Nanobody mutations against a DUF3846 domain-containing protein

The starting design is a 119-residue nanobody that rests all three of its CDR loops on the target, a DUF3846 domain-containing protein or possibly one domain of it. All structures and effects on binding are computed, and none has been tested by experiment.

Target sequence: MAEIIKTDGTRQPVQPANGTDFKLEEMQAIVGGDIELVFLNDTEIMVVNEEGKVHGLKHNPTATRIFKENHPSLSDYIVGDVLVCKEEQIK

Starting nanobody: EVQLVESGGGVVQPGGSLRLSCAASGSVSRILNMAWYRQAPGKQRELVALITSHGYTLSADSVKGRFTISRVNAKDTVYLQMNSLRPEDTALYYCYMRQVAEGEILGYWGQGTLVTVSS

Co-folded model of the target and the binder:
């Protein structure tokens, strides 16, 4: 199940418009700009704004917690609204 | 049009090492990630390791600690260093590259390079 995780902690279920895979423009609309992929594991991806930190997007505590649960040795953090989905939902 | 060229496969004894390489050429644009997949006879293709445009890596549990994916200064080339090889690692290894080009996400597969681990 795919969902949008907003900086305020809201988690909103979402489906690709075509029913199978998210298109670039859908993902760009969610994150508010160009995308970057953060692989959480071999089946799940977090789609984030590629320039989110440069553009001063708000910290996303919920997304950061999910990121750190999957990458406990990394010291990075997540900003902006993000999309979490299955790897197969992105071409 | 993008072409992926794999090399480095071969026959190796258990415990041995191989280094696979994959070079992307052609109309390469903004790479989102590159990856290695493998397919053994009678099995489904499975992810082995991936590396994102910002250098984050992930490896399948079955190869953690033994295989390492990396990129060198030429951004369009990735390597898979395969150590402590086991017969279970015998498979056809495929390179995959995902990019953003012309307003779309596009994926490309190499033809594969065979790795055989036998005693």
């Amino acid at each position: 199940m795919a969902e949008i995780i907003k900086t305020d902690g809201t988690r909103q279920p979402v489906q690709p418009a075509n029913g199978t895979d998210f298109k670039l423009e859908e993902m760009q609309a969610i994150v508010g700009g160009d995308i970057e992929l953060v692989f959480l594991n071999d089946t799940e991806i977090m789609v984030v704004n590629e320039e989110g930190k440069v553009h001063g997007l708000k910290h996303n505590p919920t997304a950061t917690r999910i990121f750190k649960e999957n990458h406990p040795s990394l010291s990075d953090y997540i900003v902006g609204d993000v999309l979490v989905c299955k790897e197969e939902q992105i071409k | 049009e993008v072409q992926l060229v794999e090399s480095g496969g071969g026959v190796v004894q258990p415990g041995g090492s191989l280094r696979l390489s994959c070079a992307a050429s052609g109309s390469v644009s903004r790479i989102l990630n590159m990856a290695w997949y493998r397919q053994a006879p009678g099995k489904q293709r499975e992810l082995v390791a991936l590396i994102t445009s910002h250098g984050y890596t992930l490896s399948a549990d079955s190869v953690k600690g033994r295989f390492t994916i990396s990129r060198v200064n030429a951004k369009d080339t990735v390597y898979l260093q395969m150590n402590s090889l086991r017969p279970e690692d015998t498979a056809l290894y495929y390179c995959y590259m995902r990019q953003v080009a012309e307003g779309e996400i596009l994926g490309y597969w190499g033809q594969g390079t065979l790795v055989t681990v036998s005693s």

In CDR1, R30 hydrogen-bonds to the backbone of target I35, and L32 lies against target I35 and L37. Binder N33, L50, T52 and L58 gather around target F39. In CDR2, H54 and Y56 hydrogen-bond to target E36 and D76, respectively. In CDR3, R98 forms a salt bridge with target E87, while V100 and I105 cover a hydrophobic patch around target L24. Mutations are always in the binder, and each trial is compared with the reference, the best design so far.

1. Changing L to I at position 32, N to T at 33, R to V at 98 and G to H at 103 ranks far worse. The variant has no reliable pose, so its contacts are unknown. Valine cannot keep the salt bridge to target E87, a plausible cost, though any of the four mutations may contribute.

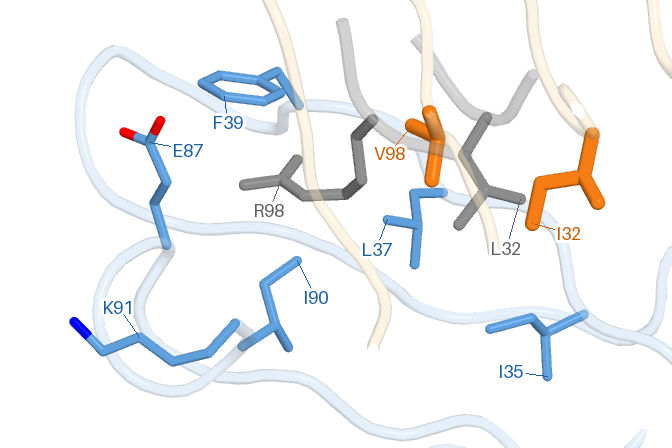
R to V at 98 and L to I at 32 near target I35, L37 and E87, with old side chains gray, new ones orange and target residues blue. These views use one predicted model apiece and draw its polar contacts as dashes; the text counts only contacts that most of the models share.

2. The pair N to Q at position 33 and G to S at 107 ranks better and becomes the reference. The longer amide at 33 still lies against target F39, and the serine grazes target K91, where glycine had no steady contact. Binder R98 moves its hydrogen bond from the backbone of target K91 to that of I90. These small changes do not clearly explain the gain.

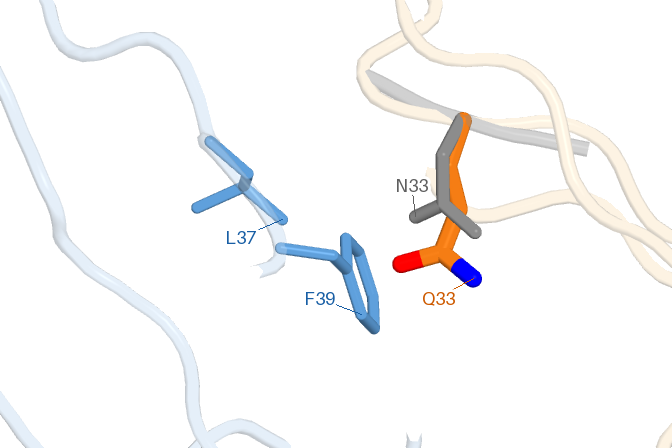
N to Q at 33, beside target L37 and F39.

3. With H to N at position 54, R to Q at 98 and I to Y at 105, the design is far inferior by the score. It cannot be placed on the target with confidence. Glutamine lacks the charge that paired with target E87, and tyrosine may fit poorly where isoleucine met target L24, M27, I90 and K91.

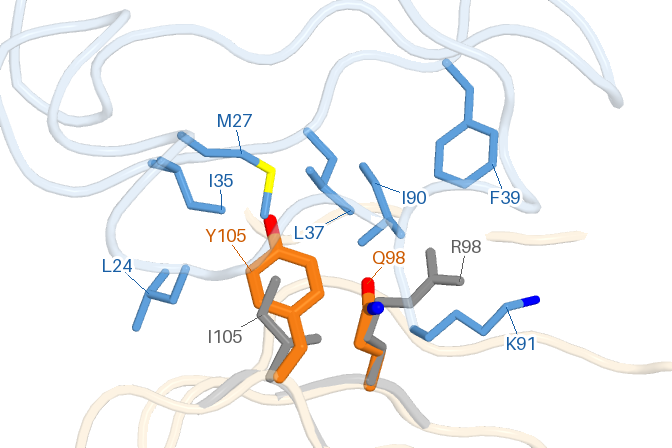
I to Y at 105 and R to Q at 98, overlaid on the reference pose near target L24, M27 and I90.

4. Mutating R to S at position 30 and R to N at 98 is computed to be strongly unfavorable. No dependable pose emerges. The arginines reached the target's I35 backbone and E87, which short neutral side chains probably cannot do as well. All three variants lacking binder R98 fare badly, suggesting that it is an anchor, although it never changes alone.

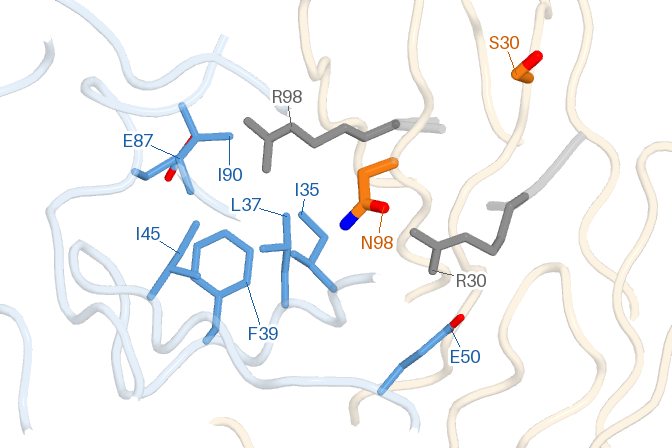
R to N at 98 and R to S at 30, with target I35, E50, E87 and I90.

5. The combination of S to P at position 53 and E to D at 104 ranks about the same and is not kept. Proline gives up a faint contact with target E36, and aspartate skims target L24 as glutamate did. Both positions appear peripheral in this pose.

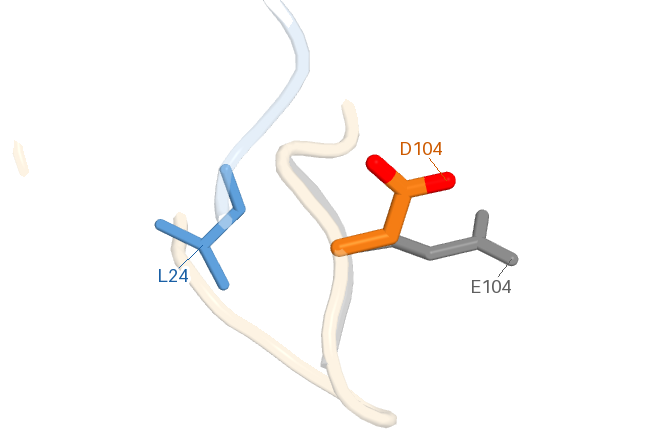
E to D at 104, next to target L24.

6. A variant with T to Q at position 52, H to F at 54, Y to R at 56 and G to S at 103 ranks much worse. Its placement is uncertain. The three replaced CDR2 residues contacted target F39, E36, F67, L74 and D76, so a broad surface changes at once and no single mutation can be blamed.

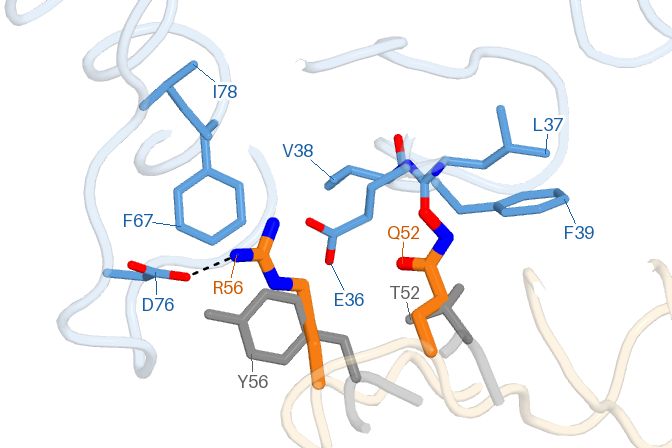
Y to R at 56 and T to Q at 52, with target E36, F39, F67 and D76.

7. Together, Q to D at position 33, T to S at 52, V to I at 100 and L to G at 106 are inferior by the score. Binder I100 adds contact with target I35, but the shorter residues at 33 and 52 no longer sit snugly on target F39. Looser packing and a carboxylate beside that hydrophobic ring may outweigh the addition. Position 106 makes no steady contact either way.

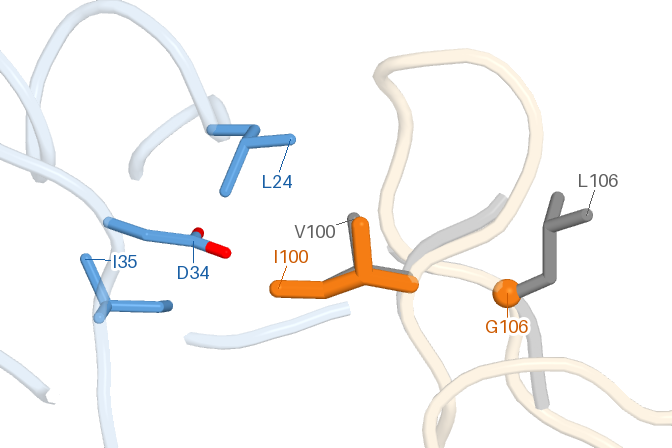
V to I at 100 and L to G at 106, with target L24, D34 and I35.

8. Changing Q to D at position 33, H to S at 54, G to D at 103 and S to Q at 107 is computed to be highly unfavorable. Binder S54 hydrogen-bonds to target E36, and positions 103 and 107 stay marginal. Binder D33 only brushes target L37 and F39, and binder T52 also loses its packing on F39, again suggesting that aspartate suits this patch poorly.

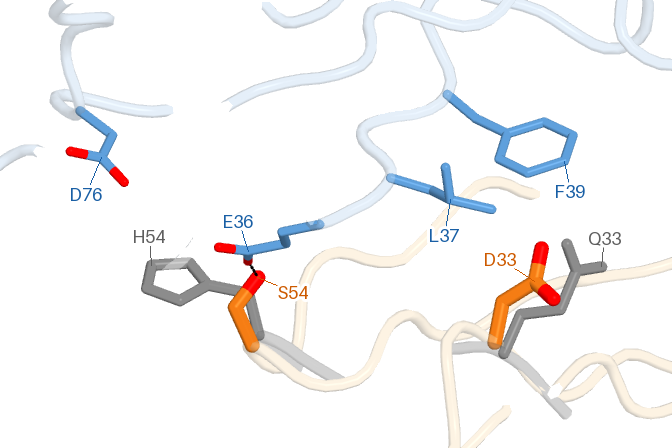
H to S at 54 and Q to D at 33, with target E36, L37, F39 and D76.

9. The design with R to N at position 30, L to F at 58 and I to L at 105 ranks far worse. Asparagine loses the hydrogen bond to target I35, and phenylalanine keeps target N41 but not D42. Leucine retains target I90 and K91 while losing L24 and M27, so the branching of isoleucine may matter at 105.

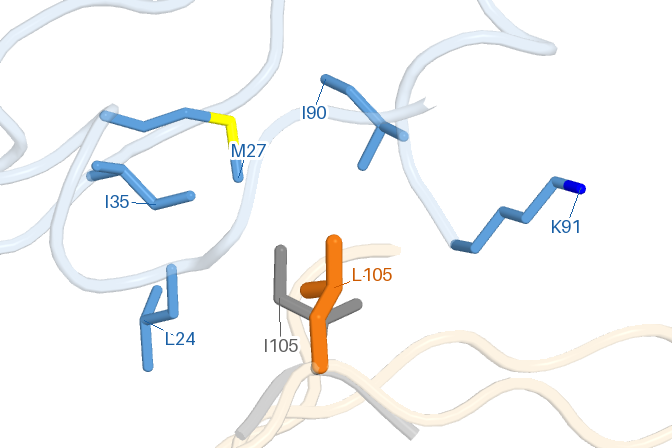
I to L at 105, among target L24, M27, I90 and K91.

10. Pairing S to P at position 53 with L to W at 58 is greatly inferior by the score. Tryptophan meets target N41 and D42 as leucine did, but binder T52 loses target F39 and binder Y56 loses target F67. Since the proline is tolerated in trial 5, the bulky indole is the likelier cause.

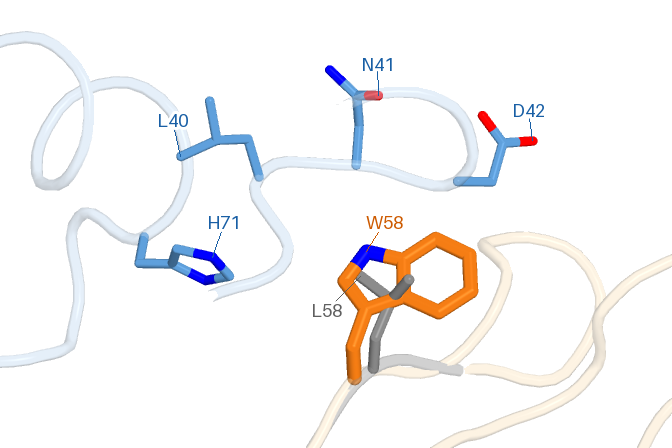
L to W at 58, near target N41, D42 and H71.

11. Mutating H to R at position 54, V to I at 100 and L to R at 106 is computed to be favorable, and all three enter the reference. Histidine lay against target E36, whereas arginine forms salt bridges with both E36 and D76 and reaches V38, despite the nearby positive charge of target K53. Binder I100 spans target L24 and I35, while binder R106 has no steady partner. Charge pairing and fuller hydrophobic contact may both help.

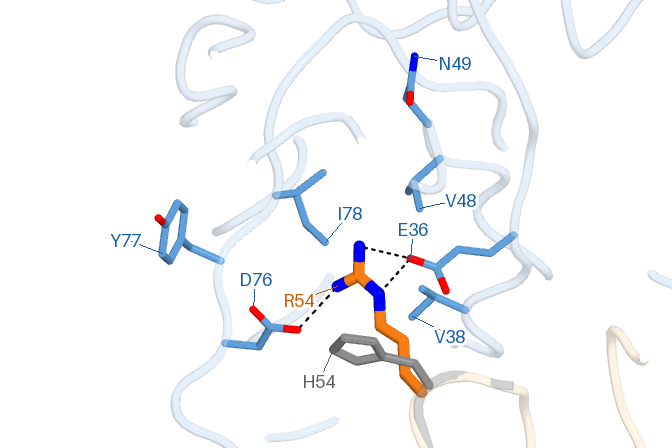
H to R at 54, with target E36, V38 and D76.

12. With R to K at position 30 and G to D at 103, the ranking is essentially unchanged, and the reference stays. Lysine trades the backbone hydrogen bond at target I35 for a salt bridge with target E50, apparently an even exchange. Position 103 still only grazes target L24.

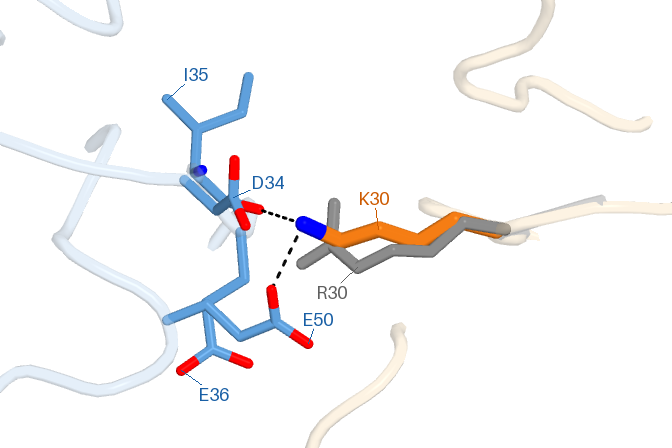
R to K at 30, near target I35 and E50.

13. The set R to K at position 30, Y to R at 56, L to F at 58 and Q to M at 99 is superior by the score and becomes the reference. The pose shifts. Binder R56 replaces tyrosine's packing with salt bridges to target E36 and D76 and a hydrogen bond to the Y77 backbone, though it lies near target K53. Position 58 leaves target N41 and D42 for a largely hydrophobic site of V38, F39, F67, H71 and L74, well suited to an aromatic ring. Binder K30 pairs with target E50, binder Q33 moves from target F39 to L37, and binder M99 makes no steady contact. Binder R56 and F58 each appear in a much poorer variant (trials 6 and 9), so their value may depend on each other or on the accompanying mutations.

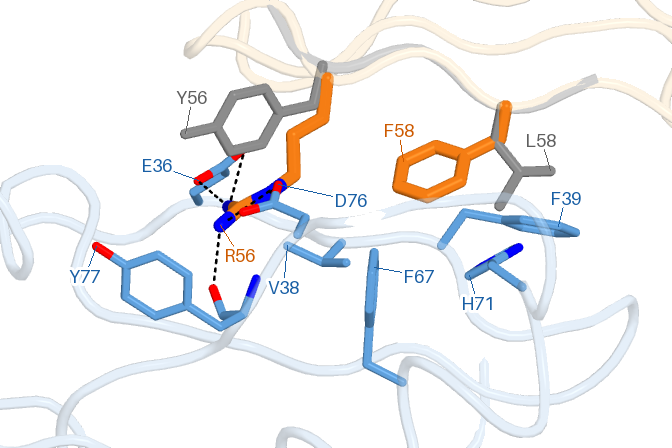
Y to R at 56 and L to F at 58, with the old binder overlaid on the new pose, near target E36, F39, F67 and D76.

14. Changing K to N at position 30, R to S at 56 and F to L at 58 ranks far worse. The salt bridges from 30 and 56 disappear, the pose shifts, and leucine returns to target N41 and D42. This fits the idea that the basic residues and the ring jointly hold the reference pose.

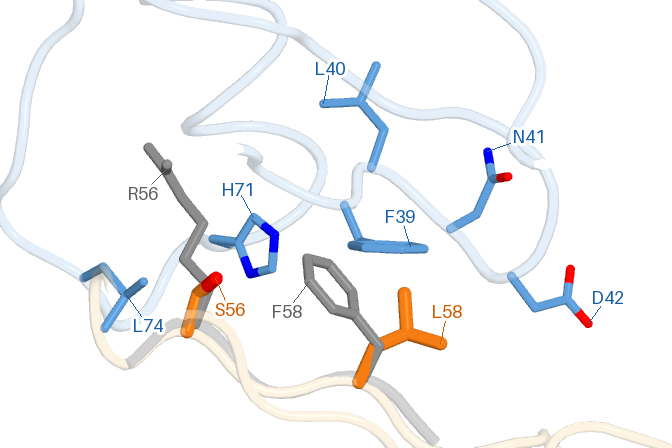
F to L at 58 and R to S at 56, with the old binder overlaid on the new pose, near target F39, N41, D42 and L74.

15. A variant carrying L to M at position 32, T to S at 52, S to V at 53 and T to N at 57 is computed to be unfavorable. Binder S52 keeps the hydrogen bond to target E36, but valine cannot keep the one from position 53 to target E50. Binder positions 32 and 33 both lose target L37, and binder F58 loses target F67. The cost may be spread over these losses.

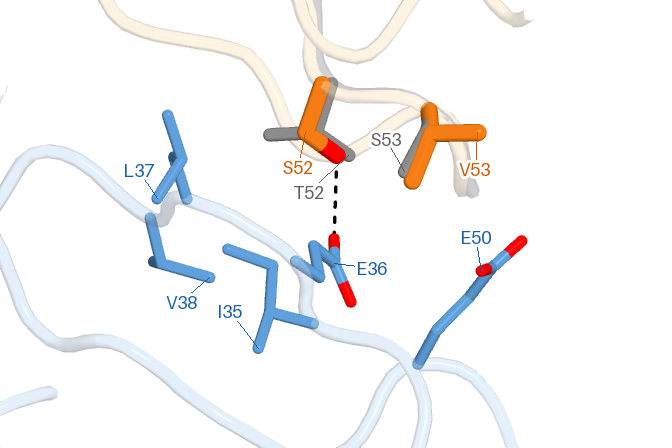
T to S at 52 and S to V at 53, with target E36, L37 and E50.

16. Combining S to K at position 53 with T to V at 57 is far inferior by the score. The lysine turns a hydrogen bond with target E50 into a salt bridge, and position 57 stays marginal. However, binder R54 loses its salt bridge to target E51, binder R56 its bond to target Y77, and binder L50 its contact with target F39. Another long cation may crowd an already basic loop.

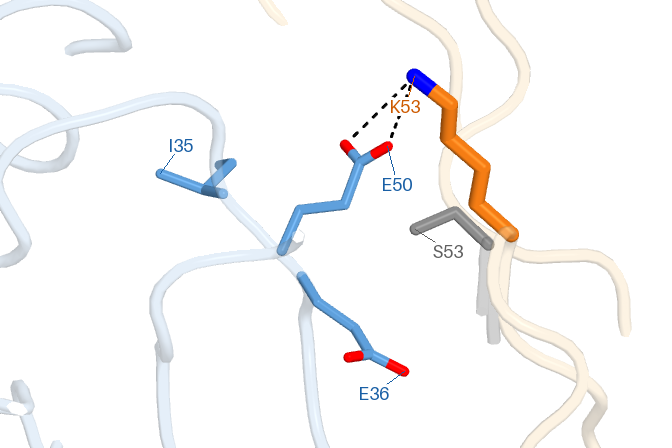
S to K at 53, near target I35, E36 and E50.

17. Mutating T to A at position 52, R to H at 54, I to T at 100 and I to F at 105 ranks much worse. Alanine loses the hydrogen bond to target E36, and histidine the salt bridge to target E51. Threonine still meets target L24 but brings a polar group to it. Phenylalanine adds target I35 and K91, so wider contact at one position does not ensure a better design.

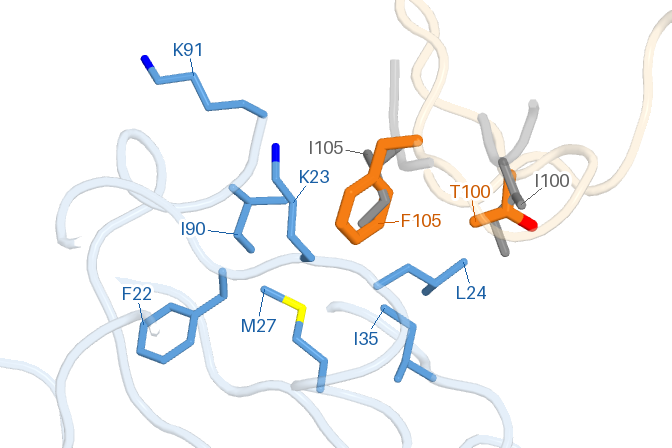
I to F at 105 and I to T at 100, with target L24, M27, I35 and I90.

The best design is that of trial 13, which also carries the mutations of trials 2 and 11. It ranks far better than the start, and its interface is predicted with confidence.

Final nanobody: EVQLVESGGGVVQPGGSLRLSCAASGSVSKILQMAWYRQAPGKQRELVALITSRGRTFSADSVKGRFTISRVNAKDTVYLQMNSLRPEDTALYYCYMRMIAEGEIRSYWGQGTLVTVSS

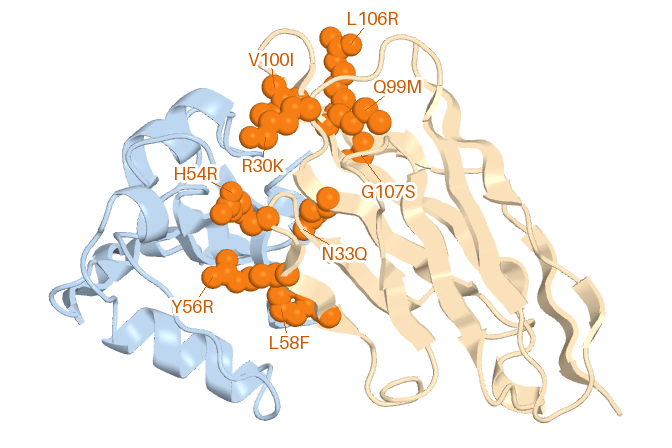
The final complex, with the target pale blue, the binder pale orange and side chains that differ from the start as orange spheres.

The predictions favor a binder that meets the target's acidic E36, E50, E51 and D76 with long basic side chains: lysine or arginine at 30 and arginine at 54 and 56, supported by small hydroxyl residues at 52 and 53. For the hydrophobic surface around target L37, F39 and F67, they favor binder L32, Q33, L47 and L50, with F58 when R56 accompanies it. In CDR3, they favor R98 against target E87 and isoleucines at 100 and 105 over target L24. Mutations to avoid include replacing binder R98 or I105, aspartate at 33, short neutral residues at 30, lysine at 53 and tryptophan at 58. Each preference is inferred from mutations made in combination.